# Designing a minibinder for ribosomal protein uS11

The exposed edge of a β-strand poses a double chemical problem. Its backbone needs hydrogen-bond partners to replace water, while the surrounding mix of oily and polar side chains needs a matching surface. Here a 69-residue minibinder sets a strand and a helix against such a site on small ribosomal subunit protein uS11 from Thermosipho melanesiensis.

Target sequence: MAKKTRRVVKRKKKIAVDHGVVHIKSSYNNTIITLTDPDGKVITWGSGGTAGFQGTRKGTPYAAQLAADQVAKEAVKLGIKKVDILVKGPGSGREAAIRTFQAAGLEIGTIKDVTPIPFNGCRPKKKRV

Starting binder: MIDKVNIIEKKDRVIMRAFLNGEVIMIFRYDKETGLIFAELQASDYTMEETEEIYEEGLEEFKEYLRSQ

Predicted structure:
């Protein structure tokens, strides 16, 4: 009677391509690293940053390096060979994360900063609080 | 999005596993020497937005625990 129950067998999702996109979103205190396929579906994700308590001995670049290393190792384990990198935000962790992906054995395609570019200041700034 | 957490405190770190429906979906780690928090998604099929929601919910829970120590 073996009703197949939950054991699945699995259905694996779609076949993964060997090319992914790494999204690095950095701020002063935190770096979030998301690996997606070319269609934007999340494959793996990690983050690193400060807890906000006093006494922190390592800064945000170190946390970004470790988070990127974790994501990169999983990418290699899943069979990804090449990634493009999209970075957003000004934090110092973005360079550390990029260097970590370069060192991880993945081929790096493009590296693009997708932070929005402000237009030539035509707006008055009177609505700040 | 998180219905249960499990926290393990060790000499040099604290680890929180966040669960939904009996499955671990995210793991948080705090390193006591450096003061850094790391998080890693453990589940598939979440969108980037859903993953950020899980992260923010779990991070708030984890920081509350750490602050109470």
């Amino acid at each position: 009677m073996a009703k197949k129950t939950r054991r699945v067998v699995k259905r694996k999702k779609k076949i993964a391509v060997d090319h992914g996109v790494v999204h690095i979103k950095s701020s002063y205190n935190n770096t979030i690293i998301t690996l997606t396929d070319p269609d934007g579906k999340v494959i793996t994700w990690g983050s690193g940053g400060t807890a906000g308590f006093q006494g922190t001995r390592k800064g945000t670049p170190y946390a970004a390096q470790l988070a990127a290393d974790q994501v990169a190792k999983e990418a290699v384990k899943l069979g990804i060979k090449k990634v493009d990198i999209l970075v957003k935000g000004p934090g110092s962790g973005r360079e550390a994360a990029i260097r970590t992906f370069q060192a991880a054995g993945l081929e790096i395609g493009t590296i693009k900063d997708v932070t929005p570019i402000p237009f030539n200041g035509c707006r008055p700034k009177k609505k700040r609080v | 999005m998180i219905d249960k957490v499990n926290i393990i405190e060790k000499k040099d770190r604290v680890i929180m596993r966040a669960f939904l429906n009996g499955e671990v979906i995210m793991i948080f780690r705090y390193d006591k020497e450096t003061g850094l928090i790391f998080a890693e998604l453990q589940a598939s099929d979440y969108t980037m937005e859903e993953t950020e929601e899980i992260y923010e919910e779990g991070l708030e829970e984890f920081k509350e625990y750490l602050r109470s120590q």

All structures and binding outcomes here are computed, not measured. Each variant is made from, and compared with, the working design, meaning the best so far.

## Strand 4, helix 1 and their loops

Could L41F/M48H weaken the interaction with the target?

Result: Yes, it likely weakens it greatly, and the starting design stays. On binder strand 4, Phe41 still lies against target Trp45 but loses leucine's backbone hydrogen bond to it. On binder helix 1, His48 keeps target His23 and Thr34 but gives up Thr36 and Val42. Either rigid ring may fit poorly.

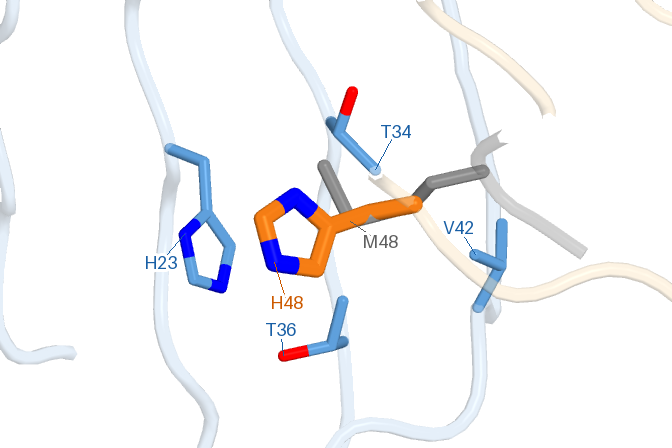
M48H beside target His23, Thr34, Thr36 and Val42, with the old side chain gray, the new one orange and target residues blue. The close-ups each come from a single predicted structure, whose polar contacts are dashed; the description keeps to bonds found in a majority of the models.

What's the likely effect of T34L/T51I?

Result: Likely a gain in binding, and this becomes the working design. Binder loop residue 34 trades target Lys58 for Tyr62, while helix residue 51 keeps target Trp45 and adds Val42. Replacing polar threonines plausibly buries more nonpolar surface, though neither substitution is tested alone.

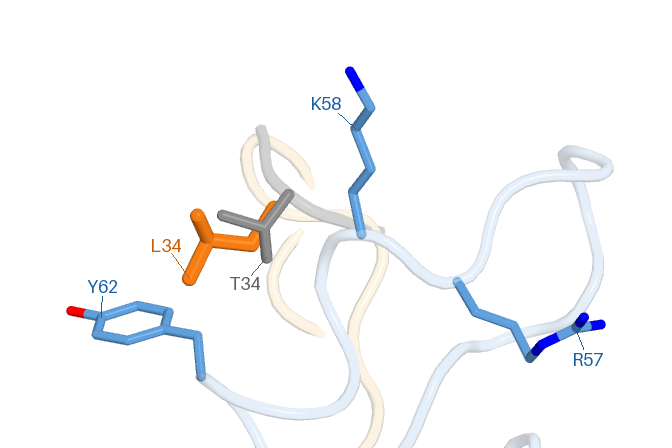
T34L with target Arg57, Lys58 and Tyr62.

What is the expected binding outcome of M48R/Y55H?

Result: Probably much diminished binding, so both are dropped. Binder Arg48 adds a hydrogen bond to target His23, but farther along the helix, His55 loses tyrosine's hydrogen bond and packing with target Asn30. Strand 4 also loosens, with binder Phe38 leaving target Gly48 and Ala63.

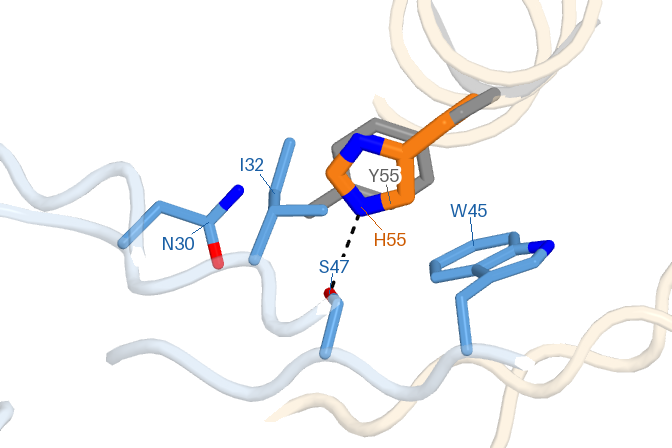
Y55H with target Asn30, Ile32, Trp45 and Ser47.

After E40H/K63Y, how well does this binder bind?

Result: Probably about as well as before, so neither is kept. His40 on the binder strand gains a hydrogen bond to target Gln70. Tyr63 on the binder helix reaches beyond target Ala51 to Gly52 and Phe53. These extra contacts bring no evident benefit.

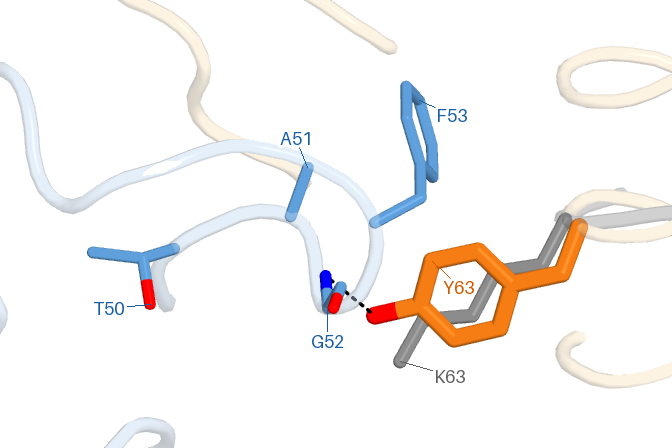
K63Y with target Thr50, Ala51, Gly52 and Phe53.

Does Y46F leave binding unchanged?

Result: Yes, predicted binding is essentially unchanged, and the working design stands. This binder loop residue only grazes target Val42, with or without its hydroxyl, so there seems little to gain or lose.

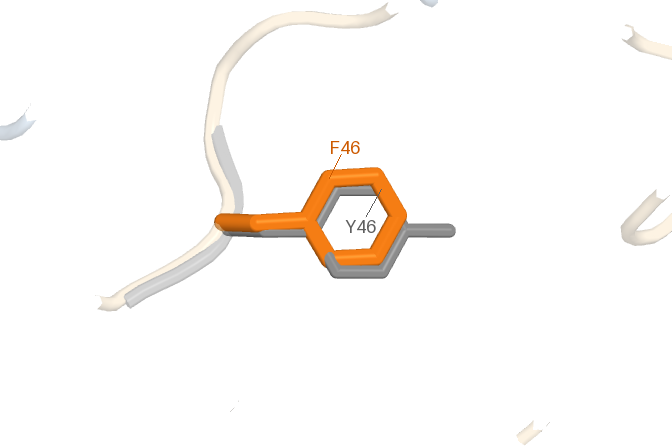
Y46F, with no target residue near enough to draw.

Could L41Y/L66K weaken the interaction with the target?

Result: Yes, it likely weakens it, and the pair is set aside. Binder Tyr41 retains the contacts with target Trp45. Near the helix end, binder Lys66 still meets target Phe53, but brings a charge to a nonpolar contact. Binder Tyr30 slips off target Ala51 and Phe53, suggesting that this patch is disturbed, though either substitution could be responsible.

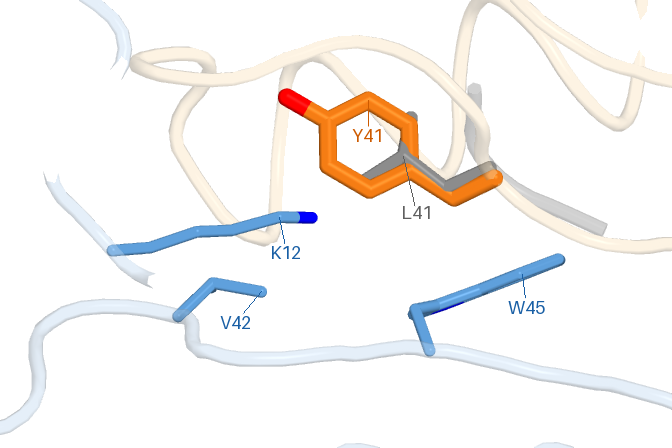
L41Y with target Lys12, Val42 and Trp45.

What's the likely effect of E40T/M48I?

Result: Likely no real change, and neither is carried forward. Binder Thr40 still touches target Gln70. The shorter, branched Ile48 keeps target Val42 but loses His23 and Thr34, and the salt bridge from binder Glu52 to target Lys25 disappears. The contacts do not explain why this costs so little.

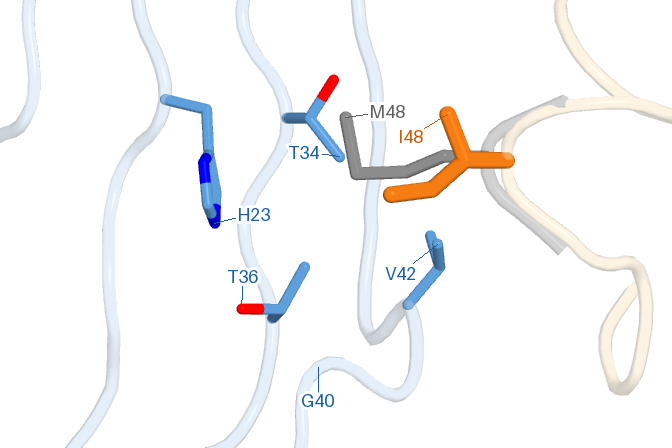
M48I with target His23, Thr34, Thr36, Gly40 and Val42.

What is the expected binding outcome of M48R alone?

Result: Probably diminished binding, so methionine stays. Arginine hydrogen-bonds to target His23 but leaves Val42, and the bond may not repay the cost of partly burying a charge. The loss is smaller than with M48R/Y55H, suggesting that binder His55 adds harm in that pairing.

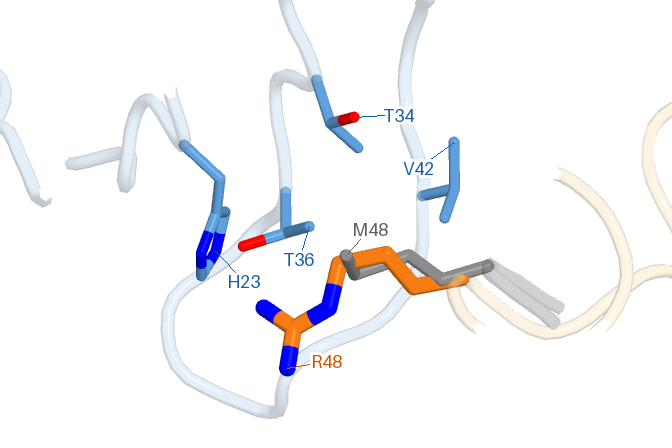
M48R with target His23, Thr34, Thr36 and Val42.

## Around the target's Trp45

After L41G, how well does this binder bind?

Result: Probably slightly better than before, and this becomes the working design. Glycine gives up leucine's packing against target Trp45 but retains a backbone hydrogen bond to it, and binder Gln42 adds another. Removing the side chain may let the strand settle more comfortably here.

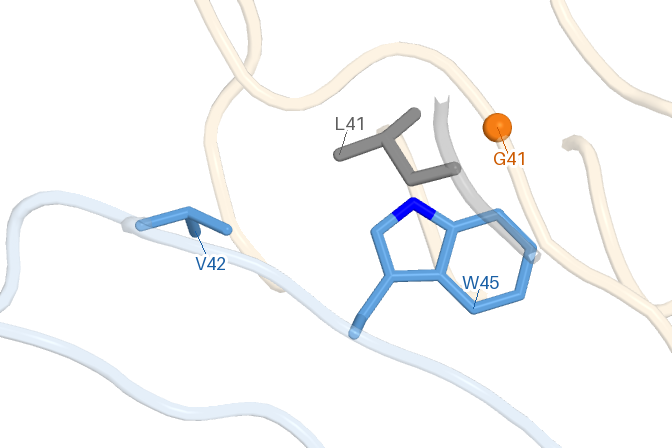
L41G with target Val42 and Trp45.

Does E40K/Y55H leave binding unchanged?

Result: No, predicted binding goes up slightly, and both join the working design. Binder Lys40 rests against target Gln70, where glutamate makes a hydrogen bond. Binder His55 preserves tyrosine's contacts with target Ile32, Trp45 and Ser47. In this background tyrosine already lacks its bond to target Asn30, so the smaller ring may have less to lose. The contacts do not explain the gain itself.

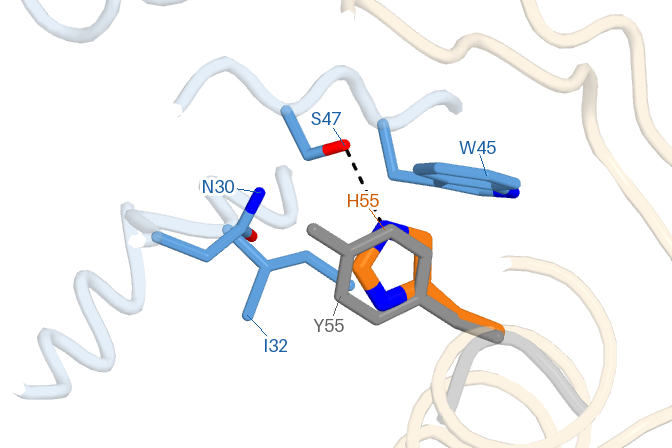
Y55H with target Asn30, Ile32, Trp45 and Ser47.

## The start of helix 1 and outlying positions

Could L20V/M48R weaken the interaction with the target?

Result: Unlikely; it should stay similar, and neither is kept. Position 20 on binder strand 2 has no lasting target contact with either side chain. Binder Arg48 keeps methionine's partners, target His23 and Thr34, and hydrogen-bonds to the histidine, but repulsion from target Lys88 may offset this.

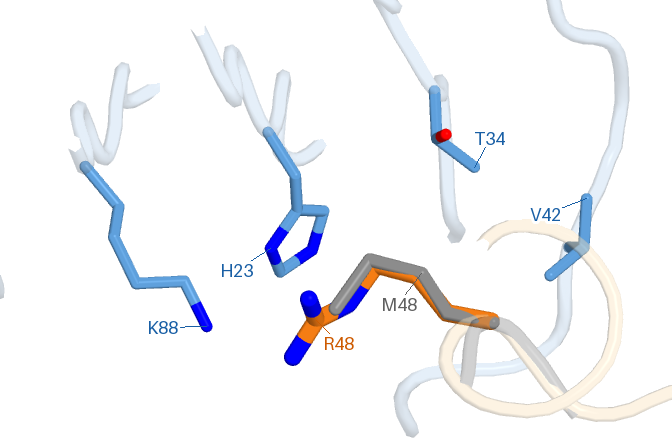
M48R with target His23, Thr34, Val42 and Lys88.

What's the likely effect of A18V/M48R?

Result: Likely no real change, so the working design stands. Binder position 18, also on strand 2, does not engage the target before or after. Arg48 again combines a hydrogen bond to target His23 with an approach to positively charged Lys88.

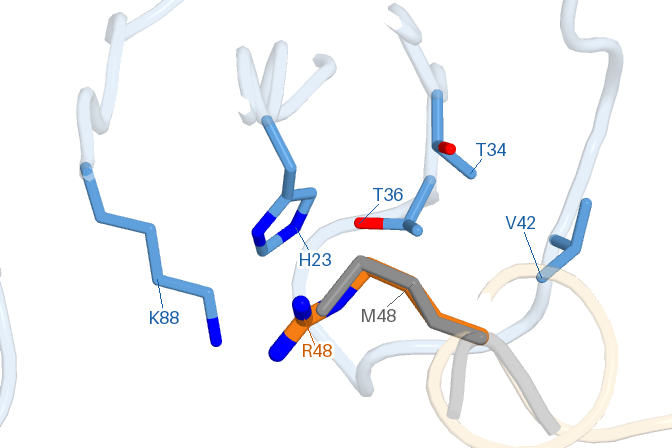
M48R with target His23, Thr34, Thr36, Val42 and Lys88.

What is the expected binding outcome of K11E/M48R?

Result: Probably diminished binding, and both are dropped. Binder loop position 11 makes no stable target contact with either charge, while Arg48 bonds to target His23 as before. The salt bridge to target Lys25 is lost, but A18V/M48R loses it too, so the contacts leave this decline unexplained.

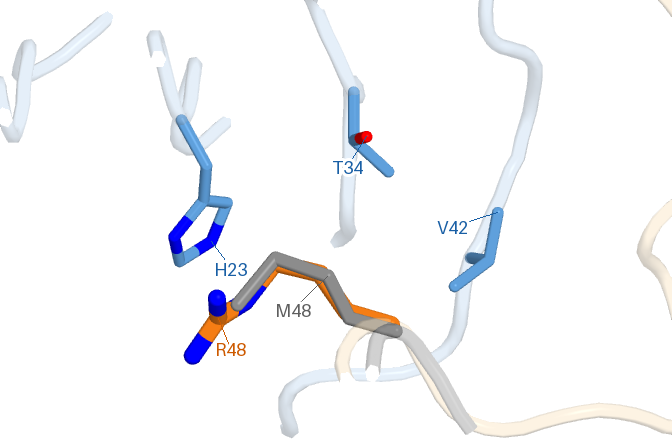
M48R with target His23, Thr34 and Val42.

## Strand 4 and the wider interface

After F38K/T47G, how well does this binder bind?

Result: Probably less well than before, so neither is kept. On binder strand 4, Phe38 covers target Gly48, Ala63 and Leu66, whereas lysine reaches only the leucine. Binder loop residue 47 merely brushes target Val42 either way. Exchanging a ring for a charge on this nonpolar patch is the likelier cause, though it is not isolated.

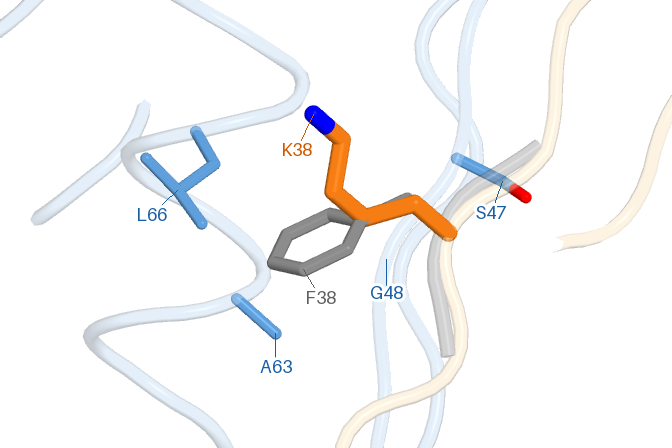
F38K with target Ser47, Gly48, Ala63 and Leu66.

Does M48R alone leave binding unchanged in the current working design?

Result: Yes, it is predicted to be about the same, and methionine stays. Arginine again bonds to target His23 and approaches Lys88. Methionine now has no contact with target Val42 to lose, which may explain the milder outcome than before. This result also points to K11E as the source of the K11E/M48R decline.

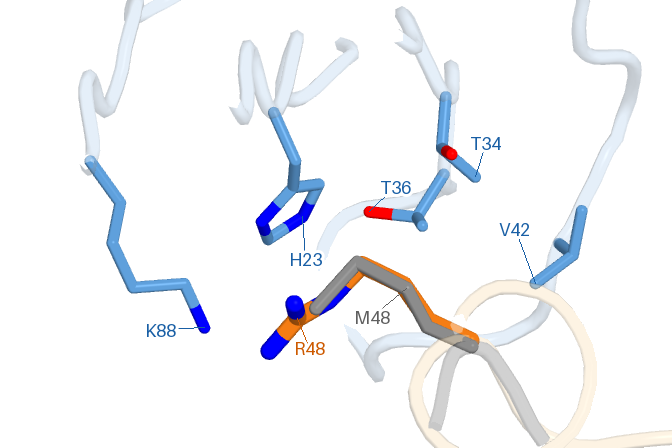
M48R with target His23, Thr34, Thr36, Val42 and Lys88.

Could M1R weaken the interaction with the target?

Result: Unlikely; it should stay similar, and it is not adopted. Neither side chain at the binder's N-terminus holds on to the target. New hydrogen bonds elsewhere, such as binder Gln42 to target Glu74, make no evident difference.

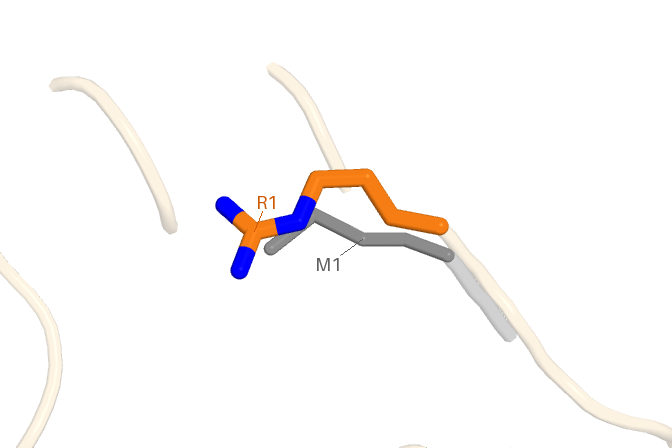
M1R, with no target residue near enough to draw.

What's the likely effect of M26F/G35Y?

Result: Likely no real change, so the working design stands. On binder strand 3, Phe26 takes over methionine's contact with target Trp45. On strand 4, Tyr35 meets target Gln54 but loses glycine's backbone hydrogen bond to target Ala51, possibly an even trade.

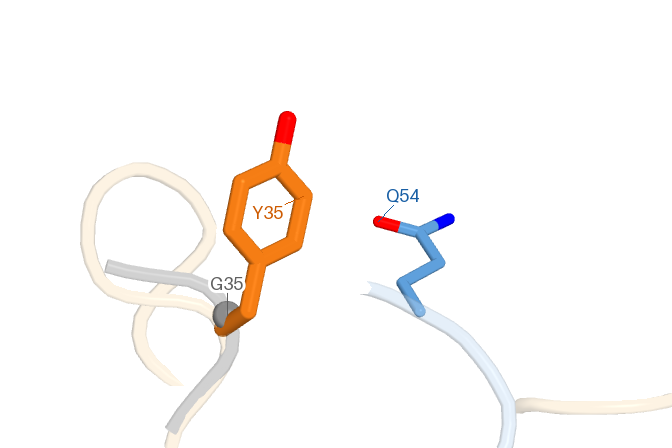
G35Y with target Gln54.

## The whole interface

The best design carries T34L/E40K/L41G/T51I/Y55H. It is predicted to bind far better than the start, and its interface is modelled with confidence.

Final binder: MIDKVNIIEKKDRVIMRAFLNGEVIMIFRYDKELGLIFAKGQASDYTMEEIEEIHEEGLEEFKEYLRSQ

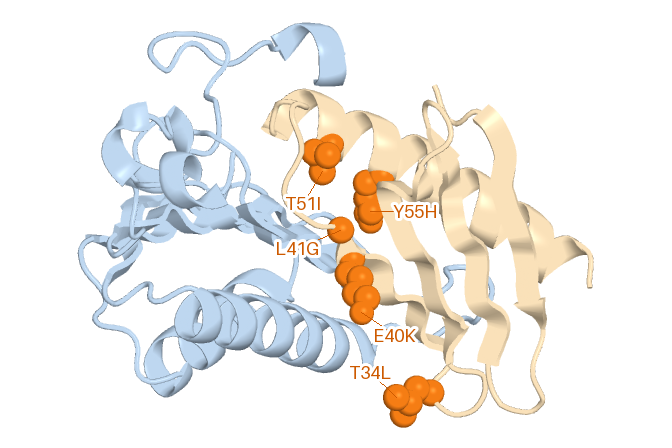
The final complex, with the target pale blue, the binder pale orange and side chains that differ from the start as orange spheres.

The predictions favor a binder that pairs its backbone with the target's, as binder Gly35, Ile37, Ala39 and Ala43 do with target Ala51, Gly49, Ser47 and Ile43. Nonpolar side chains flank this seam. Binder Leu36 and Phe38 cover the patch around target Ala63, binder Met26 and Ile51 meet target Trp45, and binder Tyr30 and Leu66 meet target Phe53. Binder Leu34, against target Tyr62, gives the clearest predicted gain together with Ile51.

Smaller preferences are for glycine at binder position 41 and for Lys40 paired with His55, whose ring lies against target Trp45 while hydrogen-bonding to Ser47. That histidine appears to depend on its background. Methionine suits binder position 48, where arginine is at best neutral.

The predictions argue against aromatic rings at binder position 41, lysine at 38 or 66, and glutamate at 11, although each is tested only alongside another substitution. Overall they favor nonpolar coverage around a well-paired strand over simply adding hydrogen bonds from side chains.